Side-chain swaps in a minibinder against an actinomycete general stress protein

A methionine on a strand of the target lay between two helices of the binder, touched by both. The target was a general stress protein from Actinomycetes containing an FMN-binding split barrel domain, and the binder was a 64-residue minibinder. All structures and binding outcomes here were predicted by computation, and none was measured in an experiment.

Target sequence: MTQHSADQQKIHELIKDIRFAMMATSENGRVVSRPMTPLLIEDDLTLLFITQRSTDVAQQADGQSVNLTFVDSGTFVSITGTGELRDDVELKKQLWNVATTAHTEGGPEDPENVVLAVLPDSASYWESDAAPVAVFSMLKAAVTDEKAHSGGHGTVDL

Starting binder: SRPPSPEDLFQANLRAIGLAELFKYLVREEGMTEEEALKYIKENYPYELDWEAFEIFFKDVLAQ

Folding the sequences together gives this model.
């Protein structure tokens, strides 16, 4: 097992039960964030979402840097990656079978329905044992436009 | 246009999460209505956000 595989497994375990990630994308220097729910988390931490080709998130993420931030009771994981739109009908059918939410228009063969894959580049994480105070400090600093300096996290290349 | 850094993207996500926590505090601990708390946040933290998406997210956080 390489160090890369061990790091991917660690992050996968931290995020597998977290319902929402905030996804940040950009357009013309402007950053936009919204909550997103991954439908599948692959072993290499590629995260798969279904969206529409015409949405802002699809257009902003395709071929570009994105950030996913997962937060749950004392767990905090930041994944930086690259977005990629995939129009693979068999992949869409696989994800359609997993998704509990109806995608009633067009189905998996409709080219308007696309997979947004986020291919991971790196991750930083904070566990509940490590520093609940550090996580709170970072949130407060981000809201006040101050730089957070609290430590107690791991950063890994993926 | 200049692409934001990975850190800029992360900070935007942190801000959104932090504002959701502030919204929860204003409603639960300060006794504001949801409408009052949202107005307060928009007036005091006039960041350029997708407010429609964040209102949905704020209400989900409040329900937890």
């Amino acid at each position: 097992m390489t160090q890369h595989s061990a790091d991917q497994q660690k992050i996968h375990e931290l995020i597998k039960d977290i319902r929402f990630a905030m996804m940040a994308t950009s357009e013309n220097g402007r950053v936009v964030s919204r909550p997103m729910t991954p439908l599948l988390i692959e072993d290499d931490l590629t995260l798969l979402f279904i969206t529409q080709r015409s949405t802002d998130v699809a257009q902003q993420a395709d071929g570009q840097s994105v950030n996913l931030t997962f937060v749950d009771s004392g767990t905090f994981v930041s994944i930086t990656g690259t977005g990629e739109l995939r129009d693979d009908v068999e992949l869409k059918k696989q994800l359609w079978n997993v998704a509990t939410t109806a995608h009633t228009e067009g189905g998996p063969e409709d080219p308007e329905n696309v997979v947004l894959a986020v291919l991971p580049d790196s991750a930083s994480y904070w566990e509940s044992d490590a520093a609940p105070v550090a996580v709170f400090s970072m949130l407060k600093a981000a809201v006040t436009d101050e730089k957070a300096h609290s430590g107690g996290h791991g950063t890994v290349d993926l | 246009s200049r692409p934001p850094s990975p850190e800029d993207l992360f900070q935007a996500n942190l801000r959104a999460i932090g504002l959701a926590e502030l919204f929860k505090y204003l409603v639960r601990e300060e006794g504001m209505t949801e409408e009052e708390a949202l107005k307060y946040i928009k007036e005091n933290y006039p960041y350029e956000l997708d407010w429609e998406a964040f209102e949905i997210f704020f209400k989900d956080v409040l329900a937890q």

That methionine was target M22. From the binder's first helix, L9, F10 and N13 lay across the target's strands, while L14, R15 and I17 reached toward the target helix and loop spanning M138 to D145. The binder's third helix set F54 and F57 against M22, and D60 against target F20. Each design was built on the best one so far, called the template, and compared with it. Swaps always refer to the binder.

The first design, R15K/F54N, had higher predicted affinity than the start. Lysine kept the arginine's contact with target A142 and its salt bridge to target D145. Binder position 54 stopped packing against target M22 and S33 and instead hydrogen-bonded to the S33 backbone. An amide may suit that exposed stretch of strand, though neither swap was tested alone. Both entered the template.

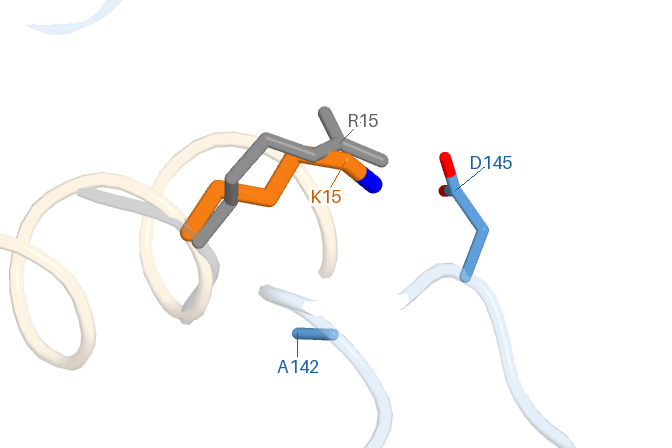
R15K beside target A142 and D145, with the old side chain gray, the new one orange and target residues blue. Only one of the repeated predictions is pictured each time, with dashes for its possible hydrogen bonds; only those that persist from model to model count as bonds in the text.

With P4H/N13Y, predicted affinity fell sharply. Binder P4 had rested on target S26, G29 and V31, while N13 had hydrogen-bonded to the target backbone at M22, A24 and N67 and to the side chains of S33, N67 and T69. The variant could not be placed reliably. Tyrosine was probably too large for the asparagine's niche, but the histidine may have contributed.

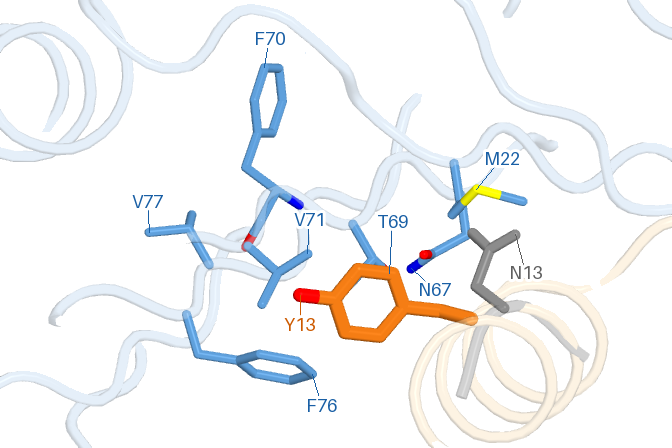
N13Y overlaid on the template's pose, near target M22, N67, T69 and F76.

L9P/L19P was predicted to destabilize the complex severely. Binder L9 had nestled among target A24, T25, V31, S65 and V66, and L19 had touched target V143. No dependable binding arrangement emerged. Proline lacks the backbone NH that a helix relies on, so these swaps probably distorted the first helix as well as removing hydrophobic surface.

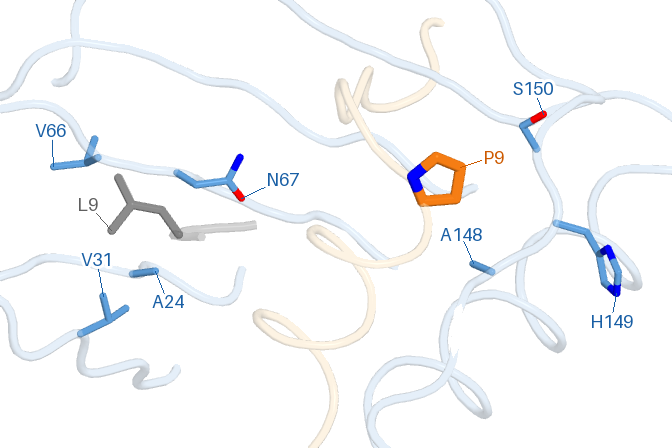
L9P overlaid on the template's pose, near target A24, V31, V66 and N67.

K15R/Y47F was predicted to be neutral, and the template stood. Arginine still touched target A142 but made no salt bridge. In a binder loop, phenylalanine stayed against target V143 while losing the tyrosine's hydrogen bonds to the V143 backbone and to target D145. These polar links therefore seemed to add little.

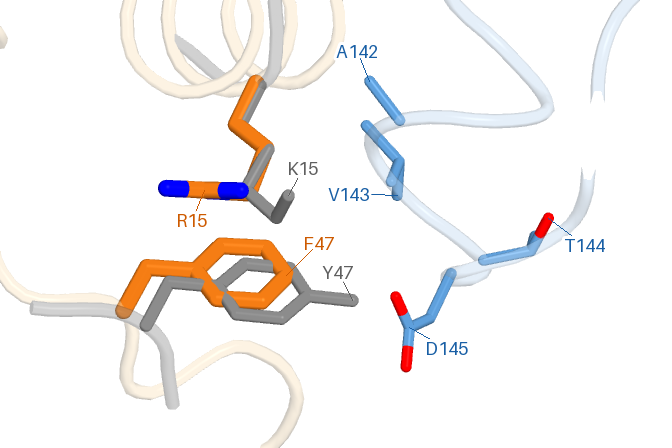
Y47F and K15R beside target A142, V143, T144 and D145.

L14M left predicted affinity about the same and was not kept. The leucine had touched target F76, L139 and A142, and methionine held the first two while exchanging A142 for M138. Nearby, binder F10 shifted from target N67 and F76 toward T69. A flexible hydrophobic chain apparently filled this space between sheet and helix about as well as leucine.

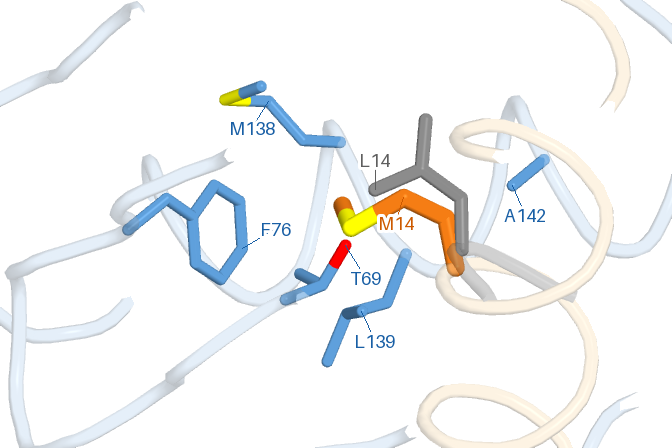
L14M among target T69, F76, M138, L139 and A142.

For N13T, the prediction was also neutral. Threonine lost the bonds to the target backbone and to S33, but kept those to the side chains of target N67 and T69 and fitted against M22, M23 and A24. A small polar residue thus seemed sufficient, even without the asparagine's full network. The template retained N13.

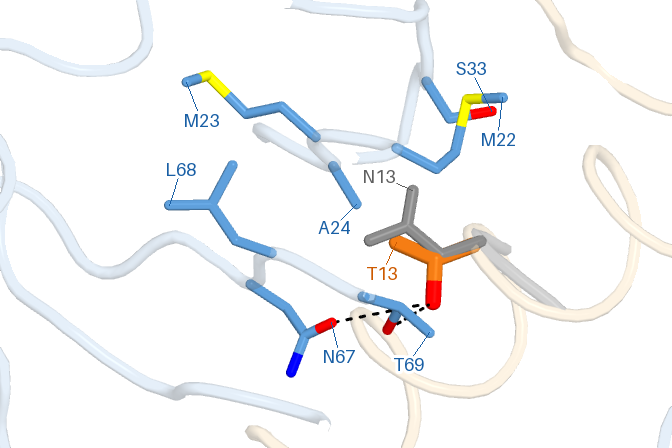
N13T among target M22, A24, S33, N67 and T69.

Predicted affinity was far lower for N13H/Y47I, whose position on the target was too uncertain for contacts to be read. Histidine can form hydrogen bonds, but its ring may not have fitted where asparagine and threonine did. The loss of the binder's aromatic ring beside target V143 could also have mattered.

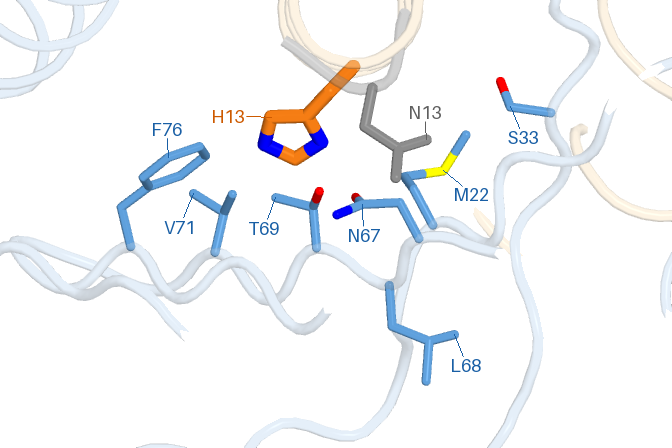
N13H with target M22, S33, N67 and T69.

L14F/E21D was predicted to be strongly deleterious. Phenylalanine touched target F76 and M138 but lost the leucine's hold on L139 and A142. Binder D21 reached target L139, where the glutamate had made no steady contact, while binder K15 left target A142 and Y47 no longer packed against target D145. The rigid ring may have pushed the target helix away, although its effect could not be separated from the aspartate's.

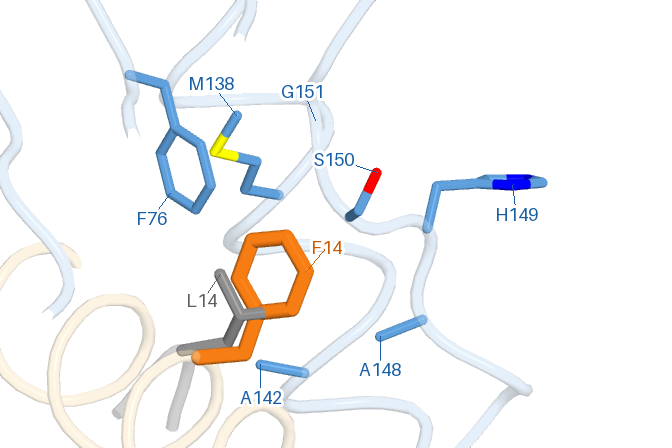
L14F near target F76, M138 and A142.

N13F/D60M lowered predicted affinity drastically, and no trustworthy model of the complex resulted. Binder D60 had only grazed target F20, so position 13 was the likelier source of trouble. Phenylalanine there would add bulk while offering no hydrogen-bond partner to target N67 or T69.

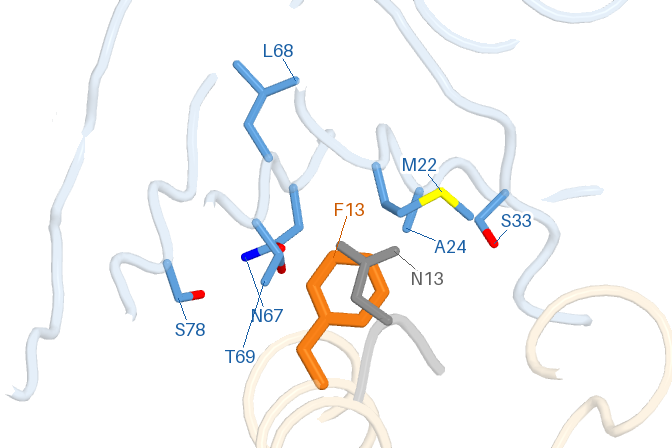
N13F with target M22, A24, S33, N67 and T69.

With A16V/F57V, predicted affinity fell. Binder V16 made firmer contact with target M22, but position 57 left target M22 and P35 for R30 and V32, and binder E55 formed a salt bridge with target R34. Binder N13 and Y47 lost their bonds to the target backbone at A24 and V143, respectively. The third helix appeared to have shifted, perhaps for want of its ring or because V16 crowded it.

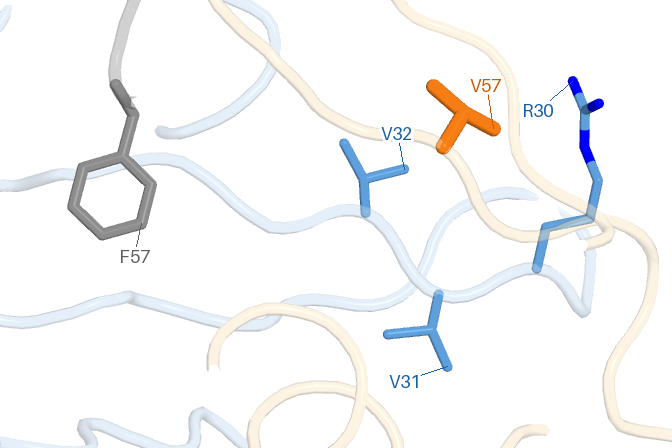
F57V near target R30, V31 and V32, with the earlier binder overlaid on the new pose.

D60Y was predicted to stabilize the complex. Where the aspartate had scarcely reached target F20, tyrosine lay against both R19 and F20 in that target loop. A broad ring can cover a phenyl group and the flat surface of an arginine, which plausibly explained the gain. The swap was carried forward, giving a template with K15, N54 and Y60.

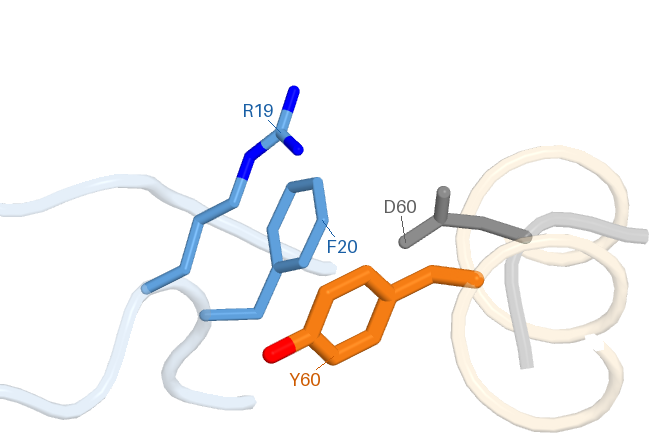
D60Y beside target R19 and F20.

S5T/K15R made no appreciable difference to predicted affinity and was set aside. Binder position 5 had no lasting contact with the target as either serine or threonine. Arginine traded the salt bridge with target D145 for a hydrogen bond to the backbone of target A142, apparently an even exchange.

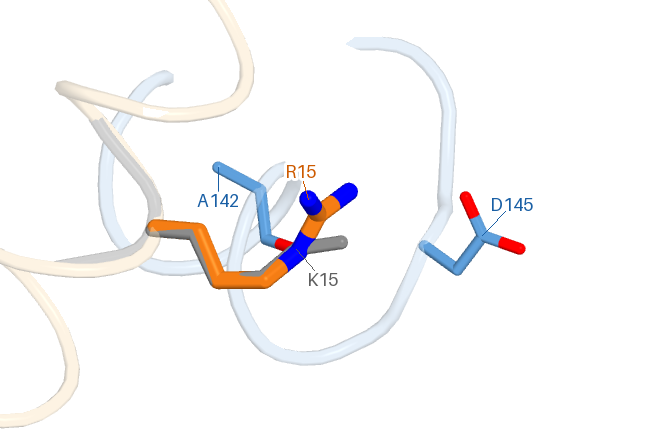
K15R beside target A142 and D145.

N13W/E21W was predicted to destabilize the complex greatly, and the binder found no convincing placement. Binder E21 had merely brushed target L139, whereas N13 had been closely enclosed against the sheet. Tryptophan most likely could not fit at position 13, as suspected for the other rings, though each of those designs carried a second swap.

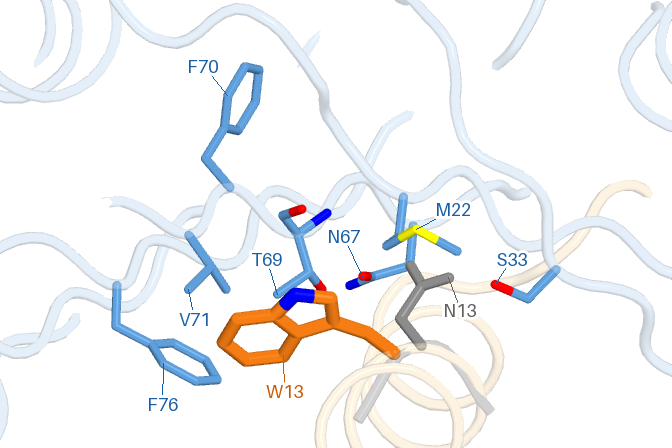
N13W overlaid on the template's pose, near target M22, S33, N67 and T69.

A12S/K15R was predicted to be neutral. Serine kept the alanine's contact with target V31 and added a hydrogen bond to target S33. Arginine preserved the salt bridge to target D145, but binder Y47 lost touch with that residue. The new bond may only have repaid the cost of taking a hydroxyl out of water, and neither swap was adopted.

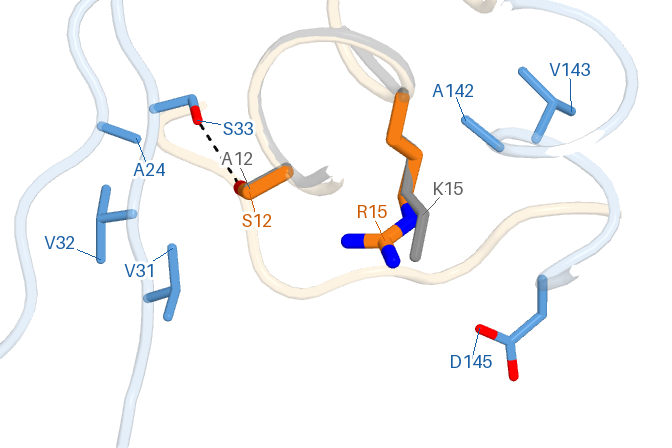
K15R and A12S with target V31, S33, A142 and D145.

Predicted affinity fell steeply with L9N. Of the target pocket formed by A24, T25, V31, S65 and V66, asparagine touched only A24, and a new contact between binder D50 and target R34 did not compensate. This lone swap tied the loss to position 9, where a shorter, polar side chain presumably left a largely hydrophobic hollow unfilled.

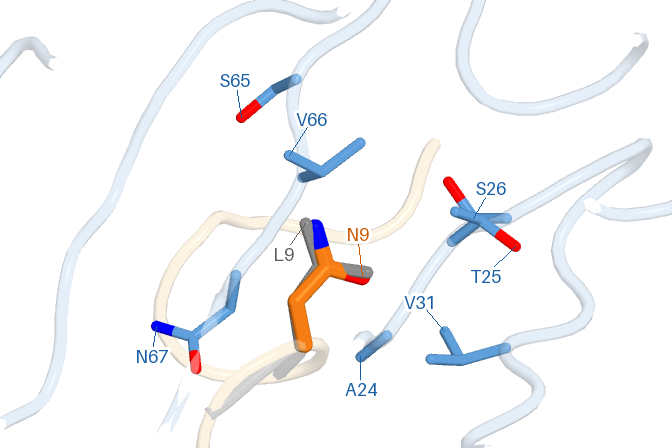
L9N among target A24, T25, V31, S65 and V66.

Predicted affinity rose with K15R/F57Y, and both swaps entered the template. Tyrosine touched target F20, M22 and P35, just as the phenylalanine had. Arginine bonded to the backbone of target A142 in place of the salt bridge, and binder Y47 lost its hydrogen bond to target D145. The contacts did not explain the gain. K15R had appeared in three neutral designs, which hinted at a role for the tyrosine without establishing it.

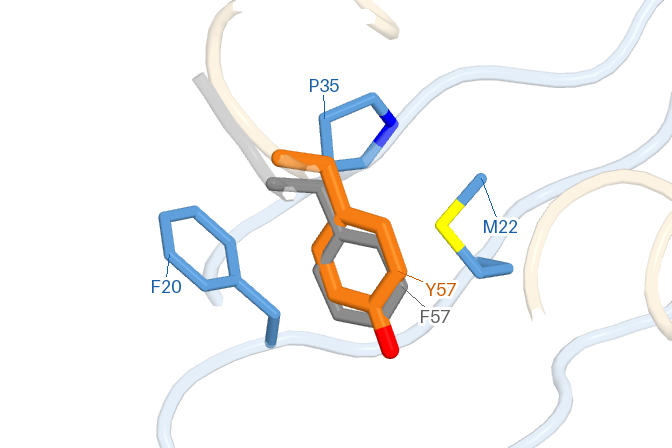
F57Y beside target F20, M22 and P35.

L9V was predicted to be highly deleterious. Valine touched target V31 and N67 but lost A24, T25, S65 and V66, and binder Y47 no longer packed against target V143. Hydrophobic character alone was evidently not enough. The pocket seemed to need leucine's reach, and a beta-branched residue is also less comfortable in a helix.

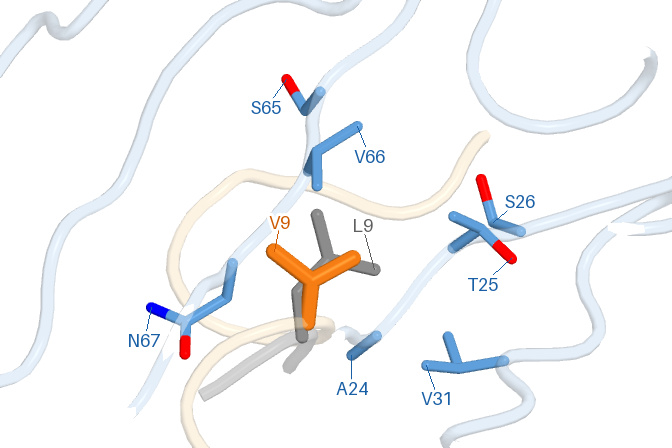
L9V among target A24, V31, S65, V66 and N67.

For L14F/L49F, predicted affinity was lower. This time binder F14 kept target F76, L139 and A142 and added M138, while binder E21 settled against target L139. Binder position 49 lost its faint contact with target V32. The contacts gave no clear reason for the decline. A ring at position 14 may have strained the fit, or F49 may have disturbed the binder's own loop.

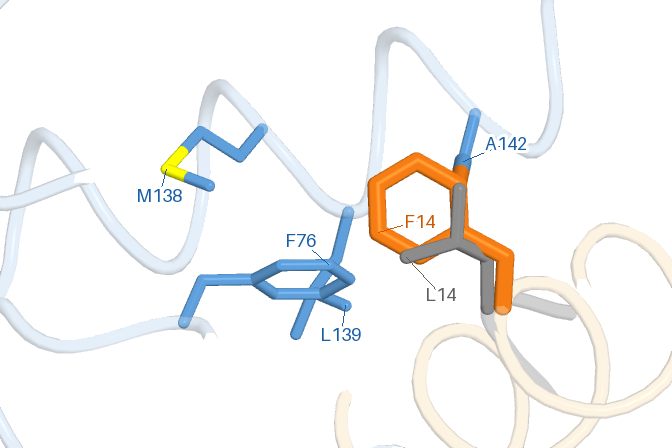
L14F among target F76, M138, L139 and A142.

The best design overall was the template left by K15R/F57Y. It differed from the start by F54N/F57Y/D60Y, all in the third helix, since position 15 had returned to arginine. Its predicted affinity was far higher than the start's, and its interface was modelled with confidence.

Final binder: SRPPSPEDLFQANLRAIGLAELFKYLVREEGMTEEEALKYIKENYPYELDWEANEIYFKYVLAQ

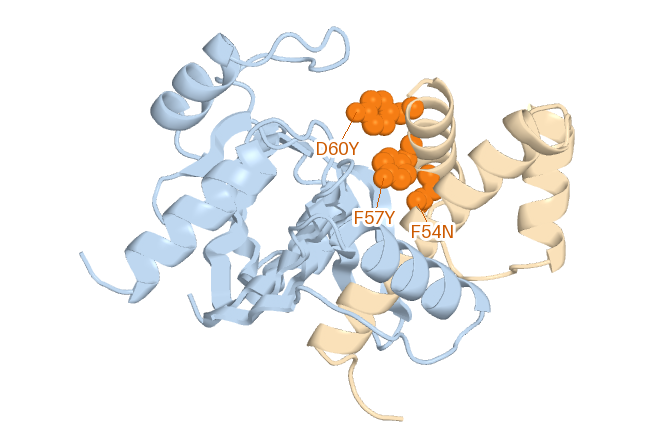
The whole final complex, with the target pale blue, the binder pale orange and side chains that differ from the start as orange spheres.

Taken together, the predictions favored a binder anchored to the target's sheet by its first helix. That meant leucine at position 9, in the pocket around target A24, V31 and V66, and a small hydrogen-bonding residue, asparagine or threonine, at position 13 facing target N67 and T69. Leucine or methionine suited position 14, between target F76 and L139. Binder F10 and I17 also made hydrophobic contacts but were never varied. There was more freedom near target A142 to D145, where the binder tolerated lysine or arginine at 15 and tyrosine or phenylalanine at 47.

On the third helix, the predictions favored tyrosine at 60 against target R19 and F20, the only gain traced to a single swap. Paired swaps supported tyrosine at 57 over target M22 and P35, and asparagine at 54 beside the backbone of target S33. The clearest thing to avoid was a shorter or polar residue at binder position 9. With less certainty, because other swaps came with them, the predictions also argued against any ring at 13, phenylalanine at 14, valine at 57 and new prolines within the first helix.